# A minibinder at the strand and helix of a bacterial VOC domain

A serine on an exposed strand, its backbone available for hydrogen bonding, was the most distinctive residue of this site on a bacterial VOC domain-containing protein. Beside it lay a helix bearing small, nonpolar valines and alanines. The starting design was a 67-residue minibinder.

Target sequence: MEASLSFVHHLGVFASDFEASERFYTAALEPLGISAGYRADGVAEYWHPKRDTPSLSLERAEKVTAATRGMHIAFTAGSRDAVDAFHVAAVAAGGTSRHAPRSWSEYRAYCSFVSDPDGNNIEAVHKEIP

Starting binder sequence: MPDNETVRMAVPDNPQARAEAEEMGAEVLEYYRERGDDYELVEYRFEPDPDDPDYVIALQQLRRRRH

Modelled complex:
């Protein structure tokens, strides 16, 4: 197995309603194998507990206008089932479905898209190429 | 768990997409039930999507069932 460094070390997302966003990301990322590894007042960090992957930090924005908006992040899913589970979990936890899981032939991928509580576009993507 | 939940889905404004949104709503109820939360459907409605005139927002309003 070849070790490699991701060109992204971590990502930061600022939430206008931290508790709502924490509920959303905790539920949505779980089917993708990503869980909270650190939590403090107004901060949560998510990563894959057994892999050297980038982390995502969720932080309370200082004010509503400082919240992250217009962001699109695609998270890797290990299977079509994980994409399906992502969609249901995200919508059940306060997200808004944008696209139910389906194939996107031009990308040879199975994807779903859900808006987070601040309207950011969160995707789960399963690439179907070796 | 909250006594009331609203599930939201943006779908194209056509009959097939609206029906599919209702089917996904059933999957969300099963998701809650598997986690020990028993919700019943109070209302299912569609509202215009403020961000895209070709879409509607499906709103599934749920209430925690009591016995």
């Amino acid at each position: 197995m070849e070790a490699s460094l991701s060109f992204v070390h971590h990502l930061g997302v600022f939430a206008s309603d931290f508790e709502a966003s924490e509920r959303f990301y905790t539920a949505a990322l779980e089917p993708l194998g990503i869980s909270a590894g650190y939590r403090a007042d107004g901060v949560a960090e998510y990563w894959h507990p057994k892999r050297d992957t980038p982390s995502l930090s969720l932080e309370r924005a200082e004010k509503v206008t400082a919240a992250t908006r217009g962001m699109h992040i695609a998270f890797t899913a290990g299977s079509r089932d994980a994409v399906d589970a992502f969609h249901v979990a995200a919508v059940a936890a306060g997200g808004t479905s944008r696209h139910a899981p389906r194939s996107w032939s031009e990308y040879r991928a199975y994807c779903s898209f859900v808006s987070d509580p601040d309207g950011n576009n969160i995707e789960a993507v399963h690439k179907e190429i070796p | 768990m909250p006594d009331n939940e609203t599930v939201r889905m943006a779908v194209p404004d056509n009959p097939q997409a609206r029906a599919e949104a209702e089917e996904m709503g059933a999957e969300v109820l099963e998701y809650y039930r598997e986690r020990g939360d028993d919700y019943e459907l109070v209302e299912y409605r569609f509202e215009p999507d403020p961000d895209d005139p070709d879409y509607v927002i499906a709103l599934q309003q749920l209430r925690r069932r009591r016995h």

All structures and effects on binding described here were computed, and none was measured.

On the binder's first strand, R8 and A10 made backbone hydrogen bonds with that serine, target S97, while E5 formed a salt bridge with target R23. The binder's first helix laid M24, V28, Y31 and Y32 along the target helix from H87 to A92. Each variant was compared with the baseline, the best design up to that point.

## V7I and V28I

Binder V7, on the strand, grazed target V91, and V28, on the helix, rested against target A92. With both changed to isoleucine, the variant ranked far lower and could not be placed reliably on the target. Each change added only a methyl group, so crowding was plausible, but neither position could be singled out.

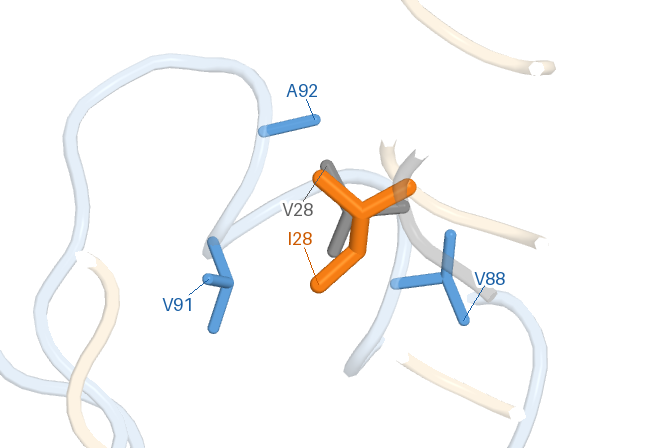
Binder V28I, with the old side chain in gray, the new one in orange, and target V88, V91 and A92 in blue. These views use one predicted model apiece and draw its polar contacts as dashes; only those that persist from model to model count as bonds in the text.

## E27R

E27, on the binder helix, made only glancing contact with target V88. Arginine here was predicted to weaken binding greatly, and no dependable binding geometry emerged. The change reversed the charge and lengthened the side chain, but the original light contact did not explain so large a loss.

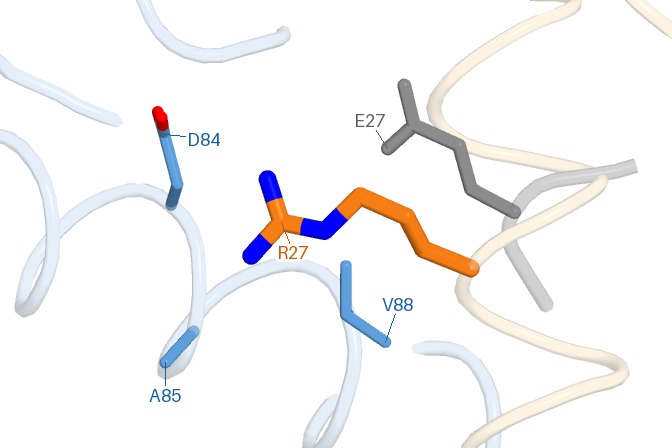
Binder E27R beside target D84, A85 and V88.

## A10M and Y32P

Binder A10 paired through its backbone with target S97, while Y32 lay against target A92 and hydrogen-bonded to its backbone. The variant with methionine and proline at these positions came out far behind in the prediction, its placement uncertain. Proline disrupts helices and could not supply tyrosine's hydrogen bond, making it a likely cause, although methionine may have contributed.

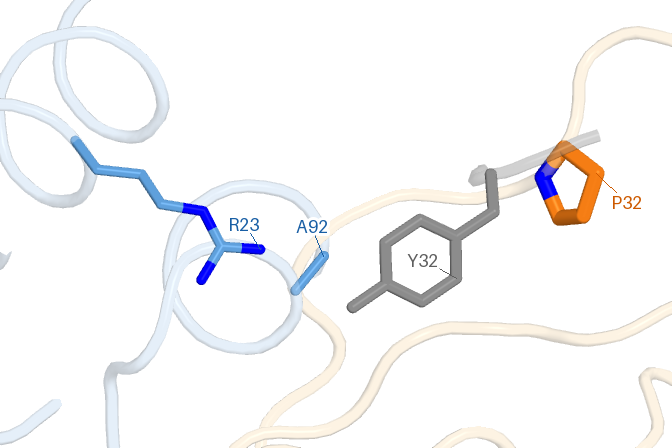
Binder Y32P, laid onto the baseline's pose, near target R23 and A92.

## R8L and M9Q

Binder R8 leaned on target T96 besides pairing with S97, and its neighbor M9 touched S97. Predicted binding was much weaker with leucine and glutamine in their places. No reliable complex was found, and the loss of a charge could not be separated from the replacement of a nonpolar side chain with a polar one.

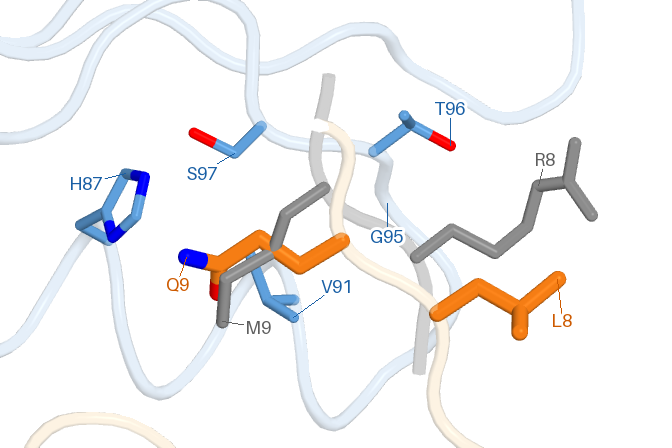
Binder R8L and M9Q with target H87, V91, G95, T96 and S97.

## R8Q and E27F

Glutamine replaced binder R8, which met target T96 and S97, and phenylalanine replaced E27, at the fringe of target V88. This variant ranked far below the baseline and had no well-defined position on the target. Either lost charge, or the added ring, might have been responsible.

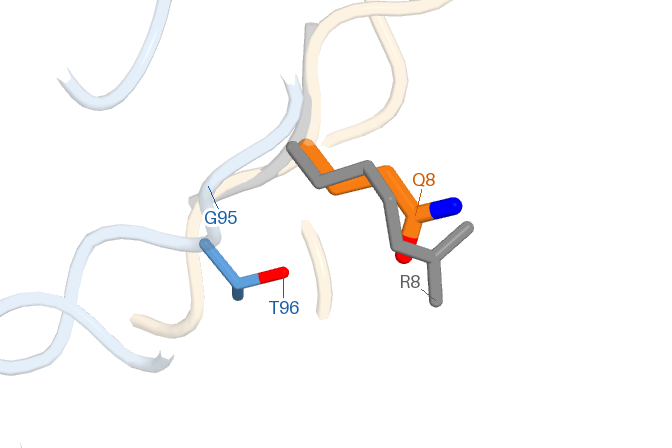
Binder R8Q, overlaid on the baseline's pose, next to target G95 and T96.

## R8E

Binder R8, alongside target T96 and S97, was changed to glutamate on its own. The change was predicted to weaken binding sharply and left the docking unresolved. Glutamate can make the same backbone hydrogen bonds as arginine, which suggested that the side chain also mattered.

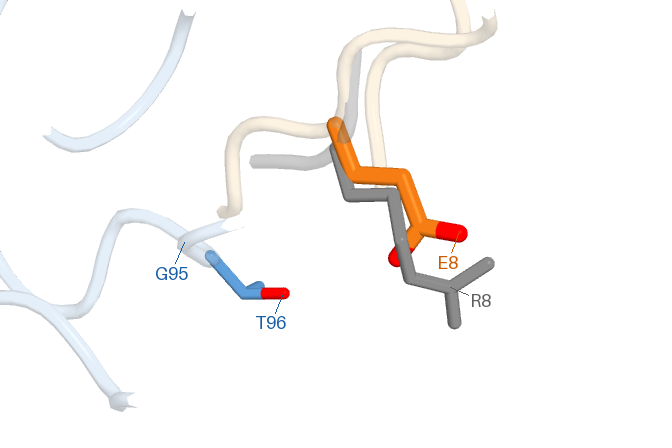
Binder R8E near target G95 and T96.

## R8Y

Tyrosine took the place of binder R8, exchanging the flexible, charged chain against target T96 for an aromatic ring. The variant fell far behind in the prediction, without a trustworthy arrangement of the two proteins. Bulk alone apparently could not stand in for arginine.

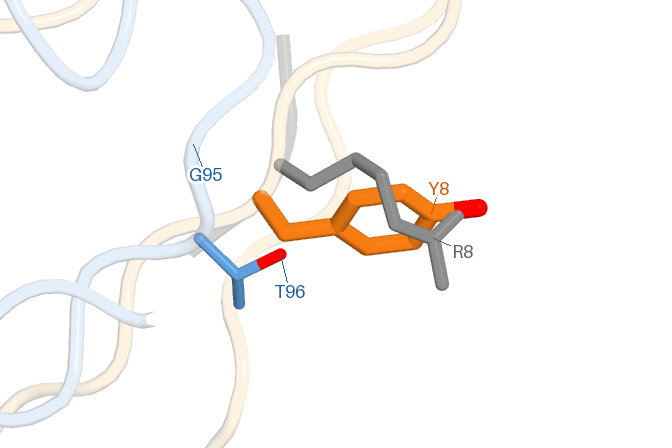
Target G95 and T96 beside binder R8Y.

## M9F and A10I

Binder M9 touched target S97, and A10 hydrogen-bonded to the same residue's backbone. Changing them to phenylalanine and isoleucine was predicted to strengthen binding, and this variant became the baseline.

F9 reached target H87 and V91 as well as S97, while I10 kept the backbone pairing and added contact with target T96. Binder M24 lost its contact with target H87. The new nonpolar side chains probably covered more of the surface around the paired strands, though their separate shares were unknown.

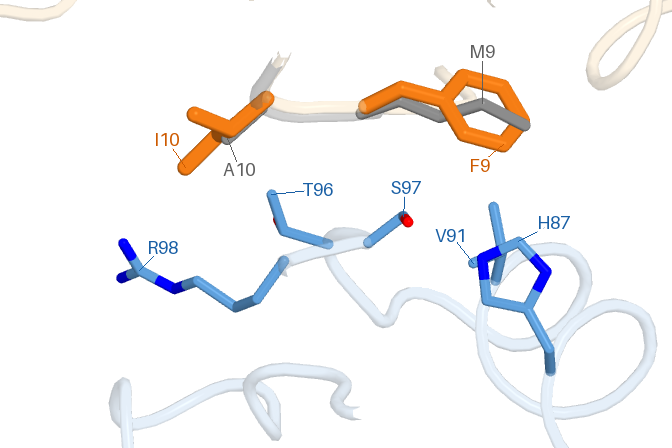
Binder M9F and A10I among target H87, V91, T96, S97 and R98.

## R8L

With F9 and I10 in place, leucine replaced binder R8, the residue lying against target T96 and paired with S97. Predicted binding was far weaker, and the binder had no convincing placement. A nonpolar side chain seemed insufficient here, even with the neighboring contacts enlarged.

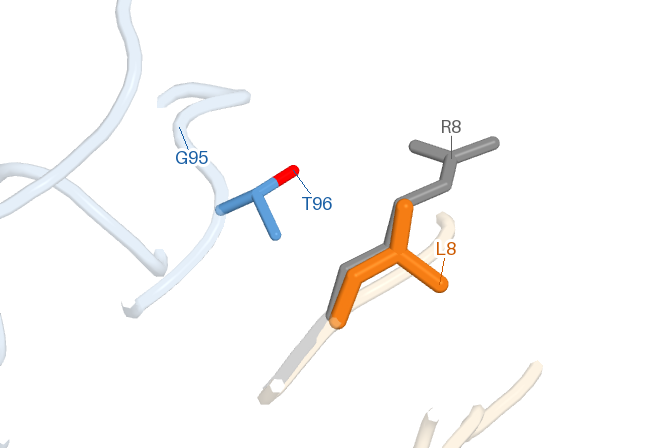
Binder R8L alongside target G95 and T96.

## E22D and D54G

Neither binder E22, in the helix, nor D54, in a loop, had a steady contact with the target. With aspartate and glycine at these positions the design ranked higher, and both changes entered the baseline.

The new residues also lacked lasting target contacts, but binder M24 regained its contact with target H87. An indirect adjustment of the binder's shape was possible, though the contacts did not establish a cause.

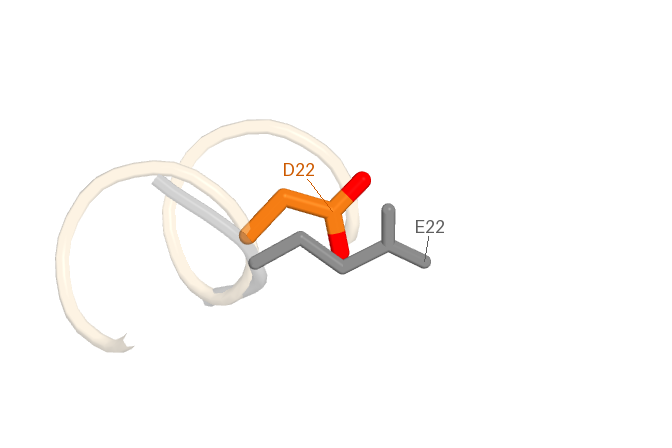
Binder E22D, with no target residue near enough to be drawn.

## E5I and Y31F

Binder E5 formed the salt bridge with target R23, and Y31 covered target V88, A89 and A92. The variant with isoleucine and phenylalanine came out far behind in the prediction.

I5 only brushed target R23 and A92, whereas F31 retained the ring's contacts. The lost salt bridge was the more visible explanation, but a cost from removing the tyrosine hydroxyl could not be excluded.

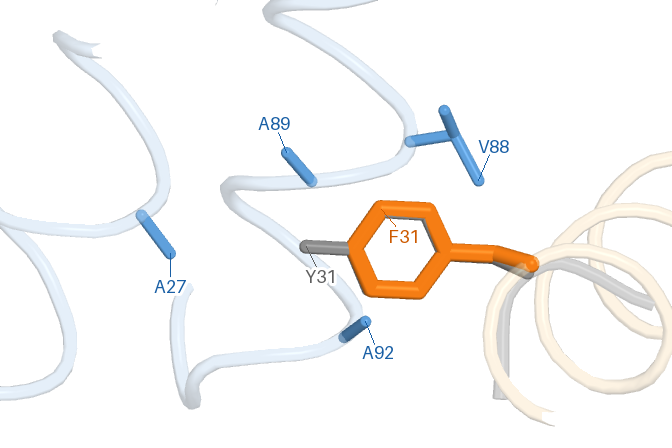
Binder Y31F with target A27, V88, A89 and A92.

## R8D

Binder R8, in contact with target T96 and S97, was replaced by the short, acidic aspartate. The design ranked much lower.

D8 nevertheless kept both the T96 contact and the backbone pairing, while binder M24 gained contact with target A100 and binder V28 with target V91. These contacts did not explain the loss. Taken with the other replacements of R8, it suggested a role for arginine's length or positive charge.

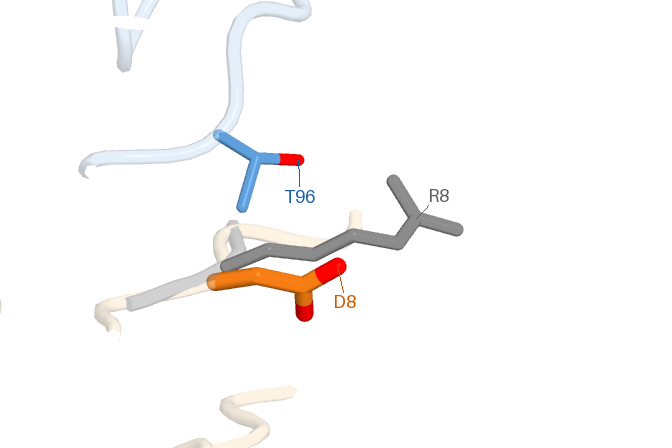
Binder R8D against target T96.

## Y32G

Binder Y32 both touched target A92 and hydrogen-bonded to its backbone. Reducing it to glycine was predicted to weaken binding substantially. G32 kept no steady target contact, so the missing side chain probably accounted for the loss, perhaps compounded by glycine's tendency to loosen a helix.

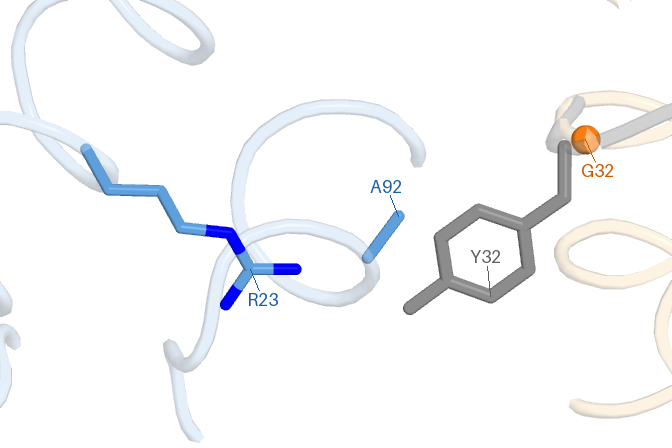
Binder Y32G near target R23 and A92.

## M1W and V28W

Tryptophan replaced both binder M1, a loop residue without regular target contact, and V28, which sat against target A92. Predicted binding was much weaker, and no credible complex emerged. The large ring at position 28 may not have fitted between the helices, although its effect was not isolated.

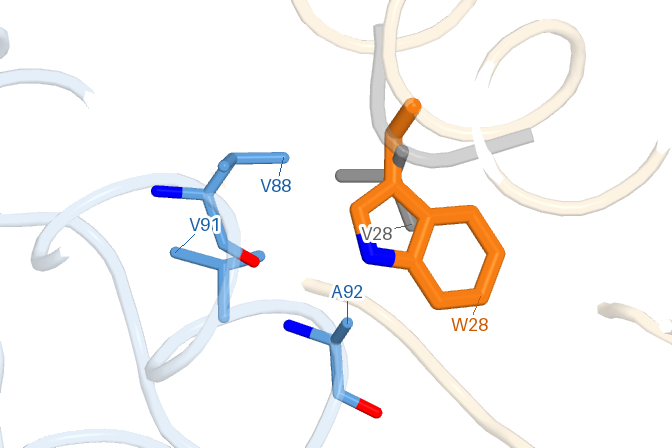
Binder V28W, superposed on the baseline's pose, with target V88, V91 and A92.

## E5Q and Y32F

Glutamine replaced binder E5, the salt-bridge partner of target R23, and phenylalanine replaced Y32, which hydrogen-bonded to the backbone of target A92. The variant ranked about level with the baseline, and neither change was kept.

Q5 made a hydrogen bond with R23, F32 stayed against A92 without its hydrogen bond, and binder M24 gained contact with target A100. A polar partner for the arginine and a ring beside the alanine seemed sufficient in this combination.

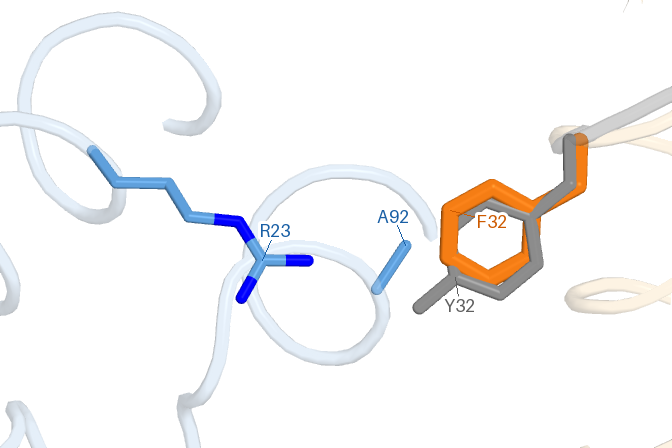
Target R23 and A92 around binder Y32F.

## V7L

Binder V7, which only just reached target V91, was lengthened to leucine. This variant came out ahead in the prediction and became the baseline.

L7 settled against V91, and binder V28 now contacted that target residue too. Leucine branches one carbon farther from the backbone than valine, and the extra reach probably closed a gap over this nonpolar patch.

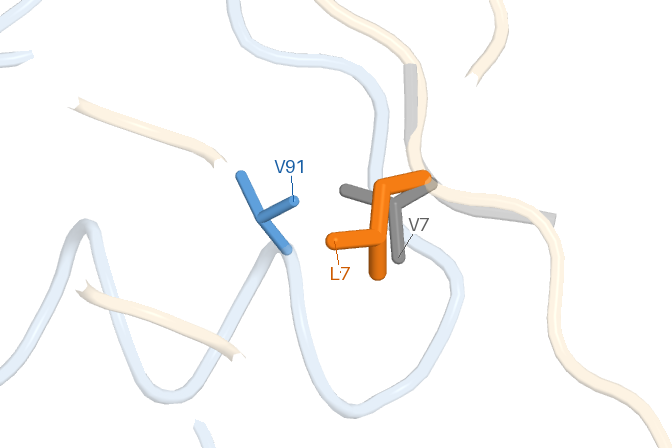
Binder V7L beside target V91.

## L7Y

Binder L7, resting on target V91, was changed to tyrosine. The design ranked far lower, and its orientation on the target became uncertain. A space that accommodated leucine may have been too tight for a rigid ring with a polar tip.

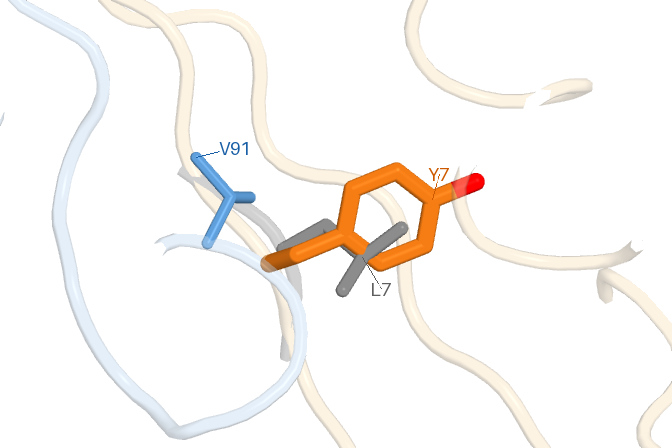
Binder L7Y next to target V91.

## E5Q and L7K

Binder E5, paired with target R23, became glutamine, while L7, against target V91, became lysine. Together the changes were predicted to weaken binding.

K7 still touched V91 and added hydrogen bonds to the backbones of target V91 and A92, and binder M24 reached target A100. Q5, however, no longer engaged R23 and merely skimmed A92. The new hydrogen bonds may not have repaid that loss, or the cost of drawing lysine's charge out of water.

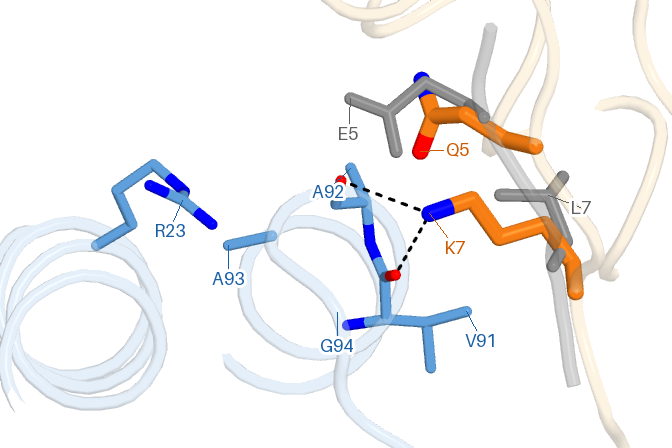
Binder L7K and E5Q with target R23, V91, A92, A93 and G94.

## F9T and Y31F

Binder F9 spanned target V91 and S97, and Y31 lay across target V88, A89 and A92. With threonine and phenylalanine in their places, the variant ranked lower and was not kept.

T9 touched only S97, F31 preserved the ring's contacts, and binder M24 gained contact with target V91. Threonine's shorter reach was a plausible cause, although the absent hydroxyl at position 31 may also have mattered.

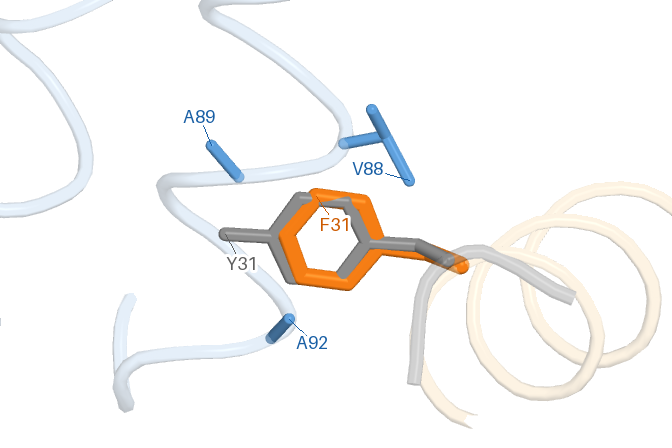
Binder Y31F over target V88, A89 and A92.

## The resulting design

The best design carried V7L, M9F, A10I, E22D and D54G. It ranked far higher than the starting binder, and its interface was predicted with confidence.

Final binder sequence: MPDNETLRFIVPDNPQARAEADEMGAEVLEYYRERGDDYELVEYRFEPDPDDPGYVIALQQLRRRRH

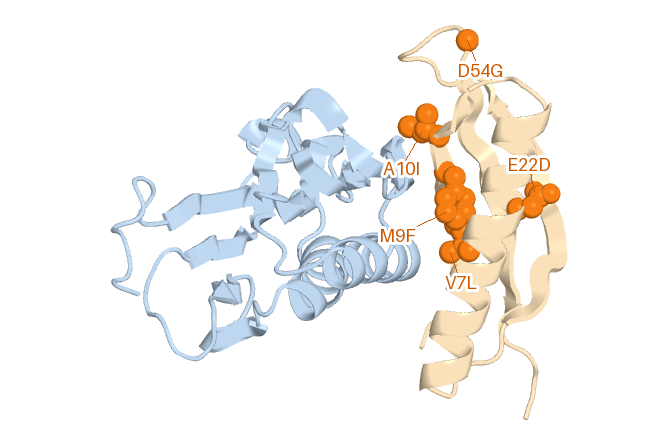
The whole final complex, with the target in pale blue, the binder in pale orange, and side chains that differ from the start as orange spheres.

## What the target asked of a binder

The predictions favored a binder strand paired with target S97 through the backbones of positions 8 and 10, with well-fitted nonpolar side chains around it. Binder L7 covered target V91, F9 bridged target V91 and S97, and I10 met target T96 and R98; F9 and I10 showed their benefit as a pair. Arginine was preferred at position 8, where glutamate, aspartate, leucine and tyrosine each ranked far lower for reasons the contacts left open.

On the binder helix, the favored arrangement set M24 against target H87, E27 against target V88, and a compact V28 against target V91 and A92. Binder Y31 spread over target V88, A89 and A92, with Y32 also on A92. Position 5 appeared to need a polar partner for target R23. Glutamine there and phenylalanine at 32 were tolerated together, whereas both variants containing Y31F ranked lower, leaving tyrosine the safer choice at 31. Away from the interface, E22D and D54G were favored together.

The predictions argued against tyrosine at binder position 7, arginine at 27 and glycine at 32. Evidence from combined changes also cautioned against isoleucine at 5, lysine at 7, polar residues at 9, larger residues at 28 and proline at 32. Overall, they favored nonpolar side chains sized to the target's valines and alanines, added while the strand pairing and the polar contact with target R23 stayed intact.